Nanobody replacements against the bacterial addiction module toxin RelE

Target, RelE: MNHKADPPRRYRIHPSNRYERDIGKLKKSGANLQKLEWVIDALVAGKVLPDRYKDHELRGILKGIRECHIAPDWLLMYRKDNQKLILLLVRTGSHRDVLGIE

Starting nanobody, numbered sequentially along its chain: QVQLQESGGGLVQAGGSLRLSCTTSGRTSSIRVLSWFRQAPGEEREFVGAIRLSDGSTYYADSVKGRFTISRDNAKNTFYLQMNSLKTEDTAVYYCAAAIAALARYPEDYQYWGQGTQVTVSS

Co-folded model of the target and the binder:
């Protein structure tokens, strides 16, 4: 009996240029990237994120982009293309940096 | 962006050894895996081996296990492929690559690539 789940969907990561800048800023500020990395691994594997991450689709002009909370003031914005199996990493960081909220 | 640059390729006799280097630069903060691939003429790019940056663990294709070793020098932003007991089948262009995923075995898993260095193993 095979106890492994069905073969998981595996998304290929496409980081945006802004995402890469965001990561650099976070690392400079001393952030521990392990939490973000765990979330990315779960998304690559096609897993549903636990409720504490408050994962949801954004509204309005950002419809189709999803947001989850890595930590209280740490967001990840991403999009999944289920046809091409692409995980686009859009932005990550504080509410202010990512959403422009003062 | 991330820039990768290979060096150390060349001509070597079967049974010999060669060490390849890959220098990384640029915005490397998101990189989690560094790897080597190779491509012989008319063939697809083949995974050779990788090092995971979080813990330094390495993993290799079966065809090179026991002969090839990956190591890293963080002070120089460089990682290496030590190739021992070389065979004519090892003749290829060798590429270094970098990924932001935890497990990266296929070329499409890698976001950043070097330009390649030729290794030729003569009998």
């Amino acid at each position: 009996m095979n106890h492994k789940a069905d073969p998981p969907r595996r998304y290929r990561i496409h980081p945006s240029n802004r995402y890469e800048r965001d990561i650099g800023k976070l690392k400079k500020s001393g952030a521990n990237l392990q939490k973000l990395e765990w979330v990315i691994d779960a998304l690559v594997a096609g897993k549903v994120l636990p409720d504490r991450y408050k994962d949801h689709e954004l509204r309005g002009i950002l419809k189709g982009i999803r947001e989850c909370h890595i930590a209280p003031d740490w967001l990840l914005m991403y999009r999944k293309d289920n046809q091409k199996l692409i995980l686009l990493l859009v932005r990550t960081g504080s509410h202010r940096d990512v959403l422009g909220i003062e | 962006q991330v820039q990768l640059q290979e060096s150390g390729g060349g001509l070597v006799q079967a049974g010999g050894s060669l060490r390849l280097s890959c220098t990384t630069s640029g915005r490397t903060s998101s990189i989690r895996v560094l790897s080597w691939f190779r491509q012989a003429p008319g063939e697809e790019r083949e995974f050779v081996g990788a090092i995971r940056l979080s813990d330094g663990s390495t993993y290799y294709a079966d065809s090179v296990k026991g002969r090839f070793t990956i190591s890293r020098d963080n002070a120089k932003n460089t990682f290496y492929l030590q190739m021992n007991s070389l065979k004519t089948e090892d003749t290829a262009v060798y590429y270094c690559a970098a990924a932001i995923a935890a497990l990266a075995r296929y070329p499409e898993d890698y976001q950043y690539w070097g330009q390649g260095t030729q290794v030729t193993v003569s009998s």

All structures and outcomes here are predicted rather than measured, and real binding may differ.

1. Problem: Would S to I at position 30 plus R to S at position 32, both in CDR1, hurt how this nanobody sticks to RelE? Solution: Yes, they are predicted to hurt badly. In the starting parent sequence, S30 hydrogen-bonds to target E20, while R32 lies against target E37 and forms a salt bridge with target D41. The mutant cannot be placed reliably. Losing that bridge may matter, but the two replacements cannot be judged separately.

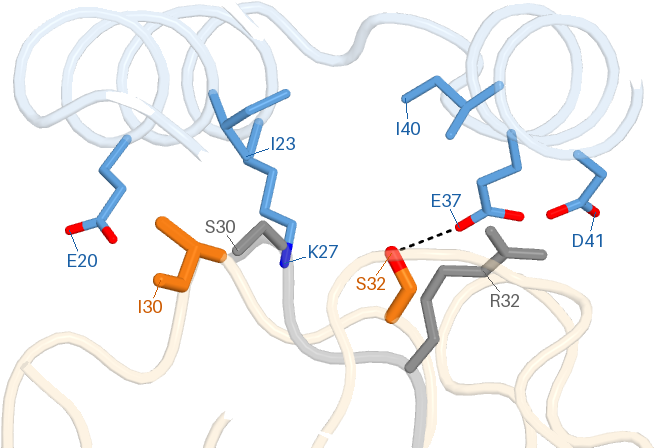
S to I at position 30 and R to S at position 32, with old side chains gray, new ones orange, and target E20, I23, E37 and D41 blue. Dashes in these pictures mark polar contacts in a single prediction; the description keeps to bonds found in a majority of the models.

2. Problem: I only have budget for mutants that improve binding. Does L to F at position 103, in CDR3, qualify? Solution: It doesn't; predicted binding drops sharply. L103 hydrogen-bonds to target R10 through its backbone, and the mutant finds no dependable binding position. Phenylalanine has the same backbone, so that contact alone does not explain the loss.

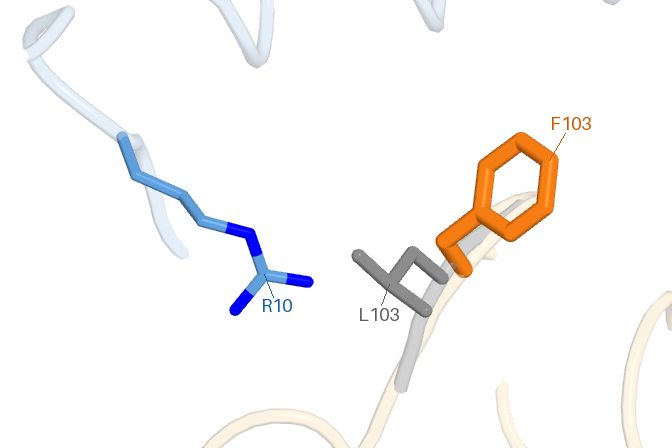
L to F at position 103, overlaid on the parent pose beside target R10.

3. Problem: R to K at position 27, in CDR1, would impair recognition of the target. True? Solution: True, modelled recognition is severely impaired. R27 rests against target R21 despite their shared positive charge, whereas the lysine mutant's placement is uncertain. Since lysine keeps the charge, charge alone seems not to be what this position supplies.

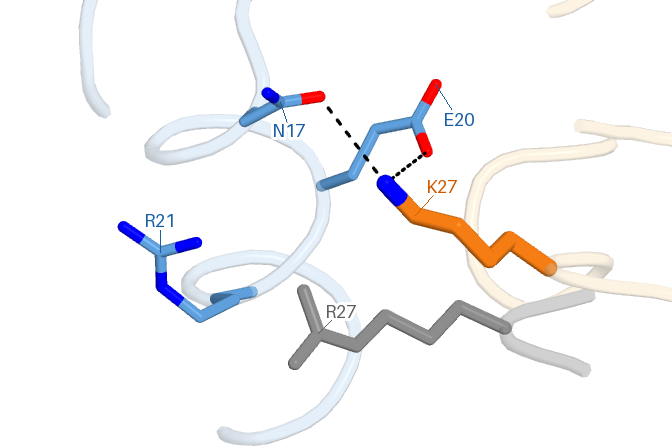
R to K at position 27, with target N17, E20 and R21.

4. Problem: Is the effect of L to Q at position 103 on affinity positive, negative, or null? Solution: Negative, by prediction. The parent's backbone hydrogen bond to target R10 cannot be confirmed, because the mutant has no trustworthy pose. Glutamine is close to leucine in size but polar, so leucine's nonpolar character or branched shape may count.

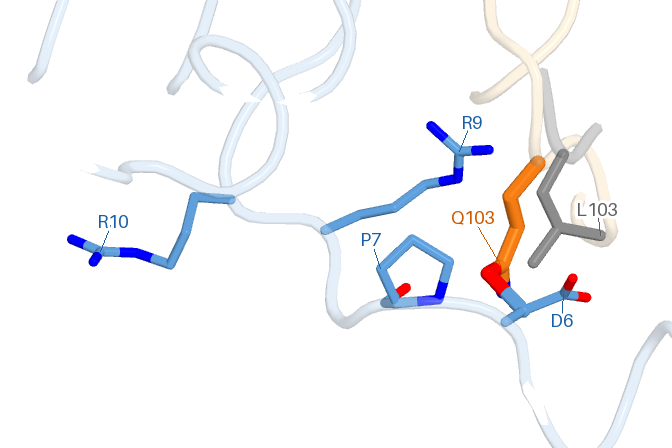
L to Q at position 103, with target D6, P7, R9 and R10.

5. Problem: Would R to D at position 27 weaken the nanobody's hold? Solution: Yes, it is expected to weaken it greatly. On paper, aspartate turns the repulsion between R27 and target R21 into attraction, yet no reliable complex emerges. Its short side chain may be unable to reproduce arginine's packing.

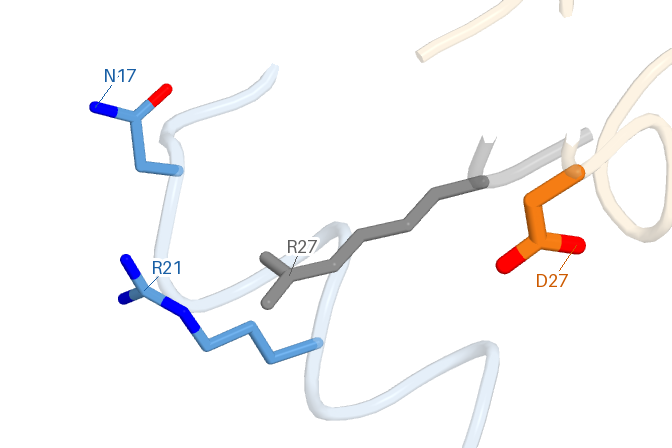
R to D at position 27, with target N17 and R21.

6. Problem: If only improved binders are worth making, does Y to H at position 112, in CDR3, qualify? Solution: It doesn't; computed binding falls steeply. Y112 hydrogen-bonds to target E20, and with histidine the docking becomes uncertain. Histidine can also donate a hydrogen bond, but it may lack the reach of tyrosine's hydroxyl.

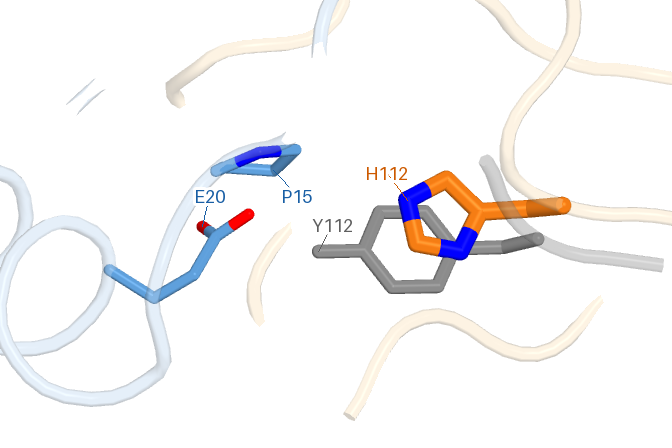
Y to H at position 112, with target P15 and E20.

7. Problem: Y to P at position 112 would impair recognition. True? Solution: True, a large impairment is predicted. Proline has no side-chain donor for target E20 and restricts the backbone, and the mutant has no convincing placement. Both replacements here are consistent with a need for tyrosine's hydrogen bond.

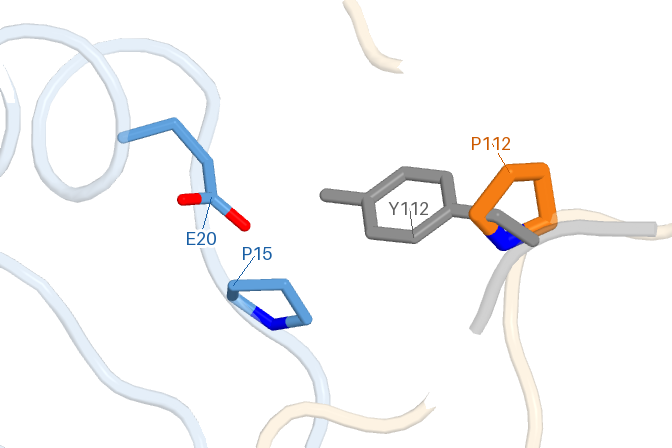
Y to P at position 112, overlaid on the parent pose with target P15 and E20.

8. Problem: Is the effect of Y to R at position 106, in CDR3, positive, negative, or null? Solution: Strongly positive for predicted affinity. Y106 only grazes target R10, whereas R106 packs against it. Both arginines are positive, but their flat guanidinium groups can stack, and the added packing may outweigh the repulsion. Binder D109, which pairs with target R10, could also soften the charge. This mutant becomes the parent sequence.

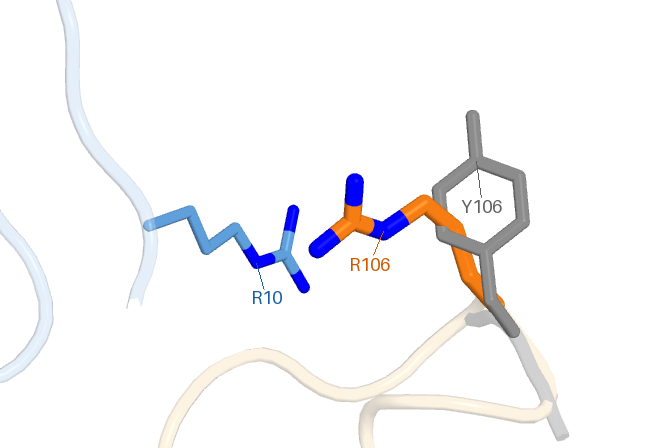
Y to R at position 106, with target R10.

9. Problem: Would R to Q at position 27 hurt binding? Solution: Yes, it is predicted to hurt. In the current parent, R27 touches target E20 and R21. Q27 keeps only the E20 contact, although binder Q1 gains a hydrogen bond to target N17. Relief from the like charge apparently does not repay the lost packing in this setting.

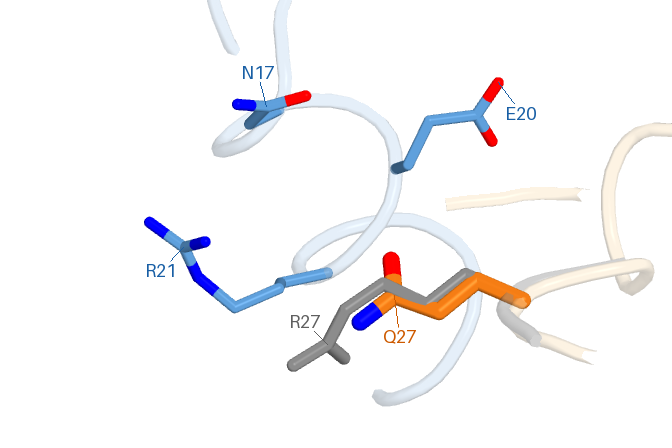
R to Q at position 27, with target N17, E20 and R21.

10. Problem: My budget covers only gains in binding. Does S to R at position 29, in CDR1, qualify? Solution: It doesn't; modelled binding goes down. S29 sits against target I23, while R29 lies against target K27 instead. Giving up a hydrophobic neighbour to put a long, positive side chain beside a lysine is plausibly a poor trade.

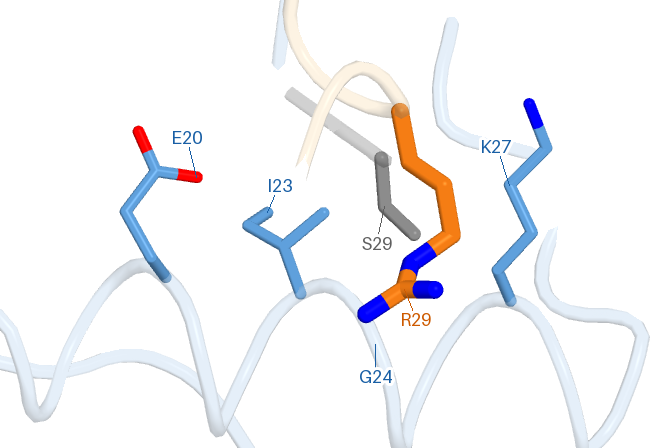
S to R at position 29, with target E20, I23, G24 and K27.

11. Problem: L to Y at position 103 would impair recognition. True? Solution: True, recognition is expected to suffer greatly. The backbone hydrogen bond to target R10 disappears, and Y103 makes no lasting contact with RelE. Both aromatic replacements fare worse than glutamine did against its parent, suggesting that a bulky ring disturbs this part of the loop.

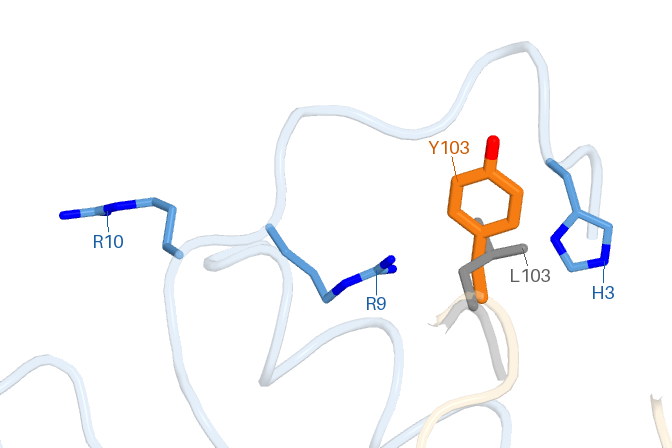
L to Y at position 103, with target H3, R9 and R10.

12. Problem: Together, do S to A at position 29 in CDR1 and E to D at position 108 in CDR3 have a positive, negative, or null effect on affinity? Solution: Positive, as computed. A29 touches target K27 as well as I23, and the shorter D108 keeps the contact that E108 made with target R12. Alanine's methyl may suit the nonpolar parts of its neighbours, but neither replacement is tested alone. Both pass into the parent sequence.

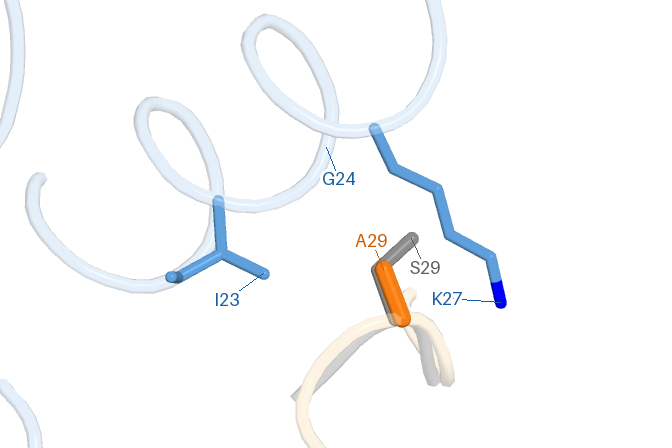
S to A at position 29, with target I23, G24 and K27.

13. Problem: Would S to R at position 30 hurt how the nanobody sticks? Solution: Yes, the predicted damage is large. S30 hydrogen-bonds to target E20, and although arginine could in principle pair with that acid, the mutant cannot be docked with any certainty. There may be too little room against the target helix for such a long side chain.

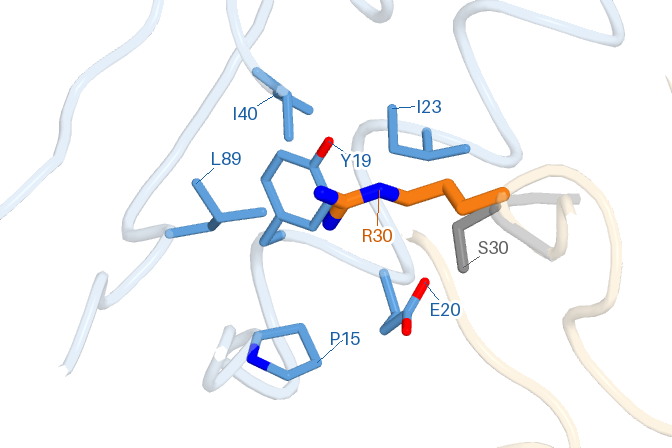
S to R at position 30, overlaid on the parent pose with target P15, Y19, E20, I23, I40 and L89.

14. Problem: I can pay only for improved binding. Does S to V at position 30 qualify? Solution: It qualifies; predicted binding goes up. V30 trades serine's hydrogen bond for packing against target Y19, E20 and I23, a partly hydrophobic patch that seems to suit a compact nonpolar group. Elsewhere, binder R27 gains a salt bridge to target E20, and the backbones of binder Q1 and A102 gain hydrogen bonds to target E20 and D41, respectively. Binder Q111 loses its bond to the backbone of target I13. V30 joins the parent sequence.

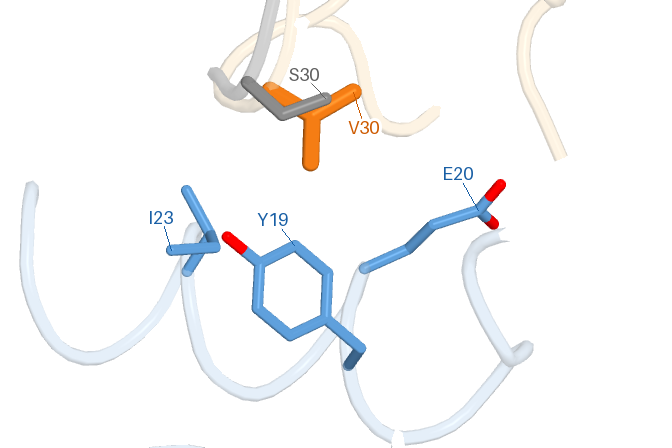
S to V at position 30, with target Y19, E20 and I23.

15. Problem: In this updated parent sequence, R to Q at position 27 would impair recognition. True? Solution: Not true; predicted recognition stays about steady. Glutamine gives up both the salt bridge to target E20 and the repulsion from target R21, while still packing against each. Binder Y112 also gains packing with target E20. Keeping the R21 contact may explain why this replacement is tolerated now but was not in mutant 9. The parent sequence retains R27.

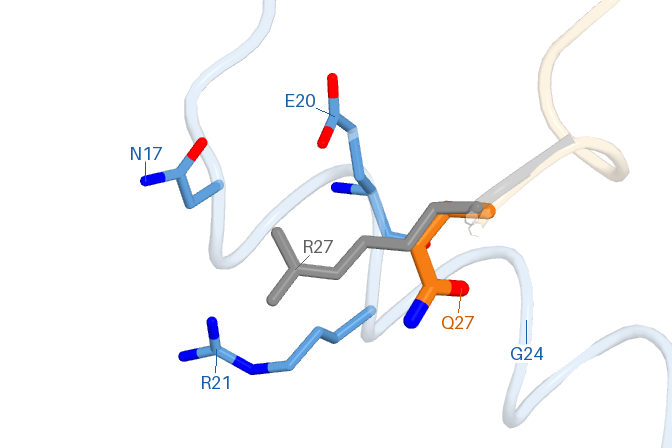
R to Q at position 27, with target N17, E20, R21 and G24.

16. Problem: Is the effect of V to F at position 30 on affinity positive, negative, or null? Solution: Strongly negative in the prediction. F30 touches target E20 and I23 but loses valine's contact with target Y19. Binder R27 loses its salt bridge to target E20 and binder A29 leaves target I23, although binder Q111 regains its bond to the target I13 backbone. The ring probably crowds CDR1 out of its close fit.

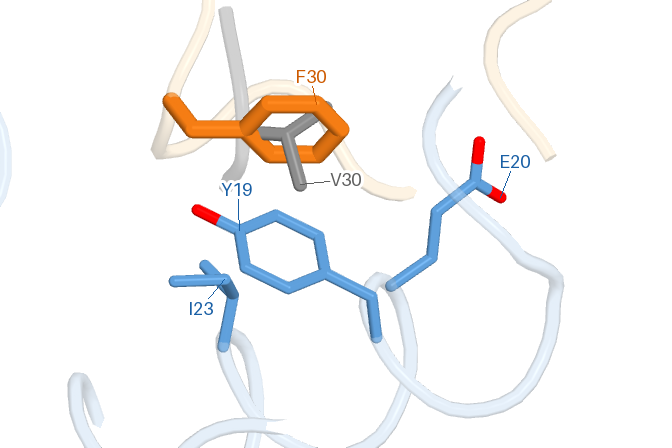
V to F at position 30, with target Y19, E20 and I23.

17. Problem: Would I to L at position 100 plus A to Y at position 102, both in CDR3, hurt binding? Solution: Yes, they are expected to hurt a great deal. L100 keeps isoleucine's contacts with target I13 and P15. Y102 keeps the backbone hydrogen bond to target D41 and adds packing against target E37, I40 and D41, but the nanobody sits in a different pose. The local contacts do not explain the loss, and neither replacement can be blamed alone.

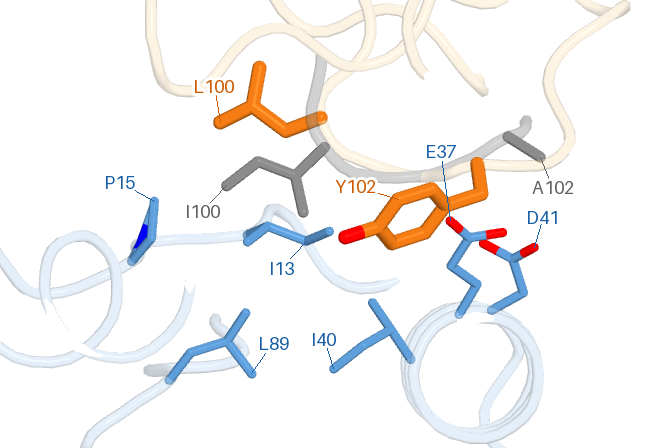
I to L at position 100 and A to Y at position 102, with target I13, P15, E37, I40 and D41.

The best design overall is mutant 14, which has a confidently modelled interface and is predicted to bind far better than the start. It carries S to A at position 29, S to V at position 30, Y to R at position 106 and E to D at position 108.

Final sequence: QVQLQESGGGLVQAGGSLRLSCTTSGRTAVIRVLSWFRQAPGEEREFVGAIRLSDGSTYYADSVKGRFTISRDNAKNTFYLQMNSLKTEDTAVYYCAAAIAALARRPDDYQYWGQGTQVTVSS

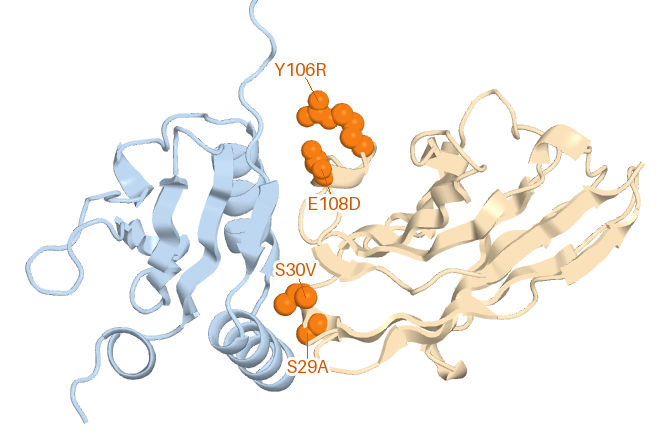
The final complex, with RelE pale blue, the nanobody pale orange, and side chains that differ from the start as orange spheres.

What does RelE want from a binder? Along the target helix bearing Y19, E20, I23 and K27, the predictions favor small nonpolar CDR1 side chains: valine at position 30 and alanine at 29, the latter supported only together with D108. Polar contacts surround this patch. Binder R27 and Y112 engage target E20, while binder R32 and the A102 backbone engage target D41. Arginine is the safest choice at position 27, with glutamine matching it only in the final background.

In CDR3, the predictions favor surrounding target R10 with leucine at position 103, aspartate at 109 and arginine at 106, the replacement with the largest gain. Binder D108 lies against target R12, and binder I100 covers target I13 and P15.

They disfavor arginine at binder positions 29 and 30, phenylalanine at 30, aromatic rings or glutamine at 103, lysine or aspartate at 27, histidine or proline at 112, and L100 combined with Y102. Across this modelled surface, side-chain size and fit appear to be better guides than charge matching alone.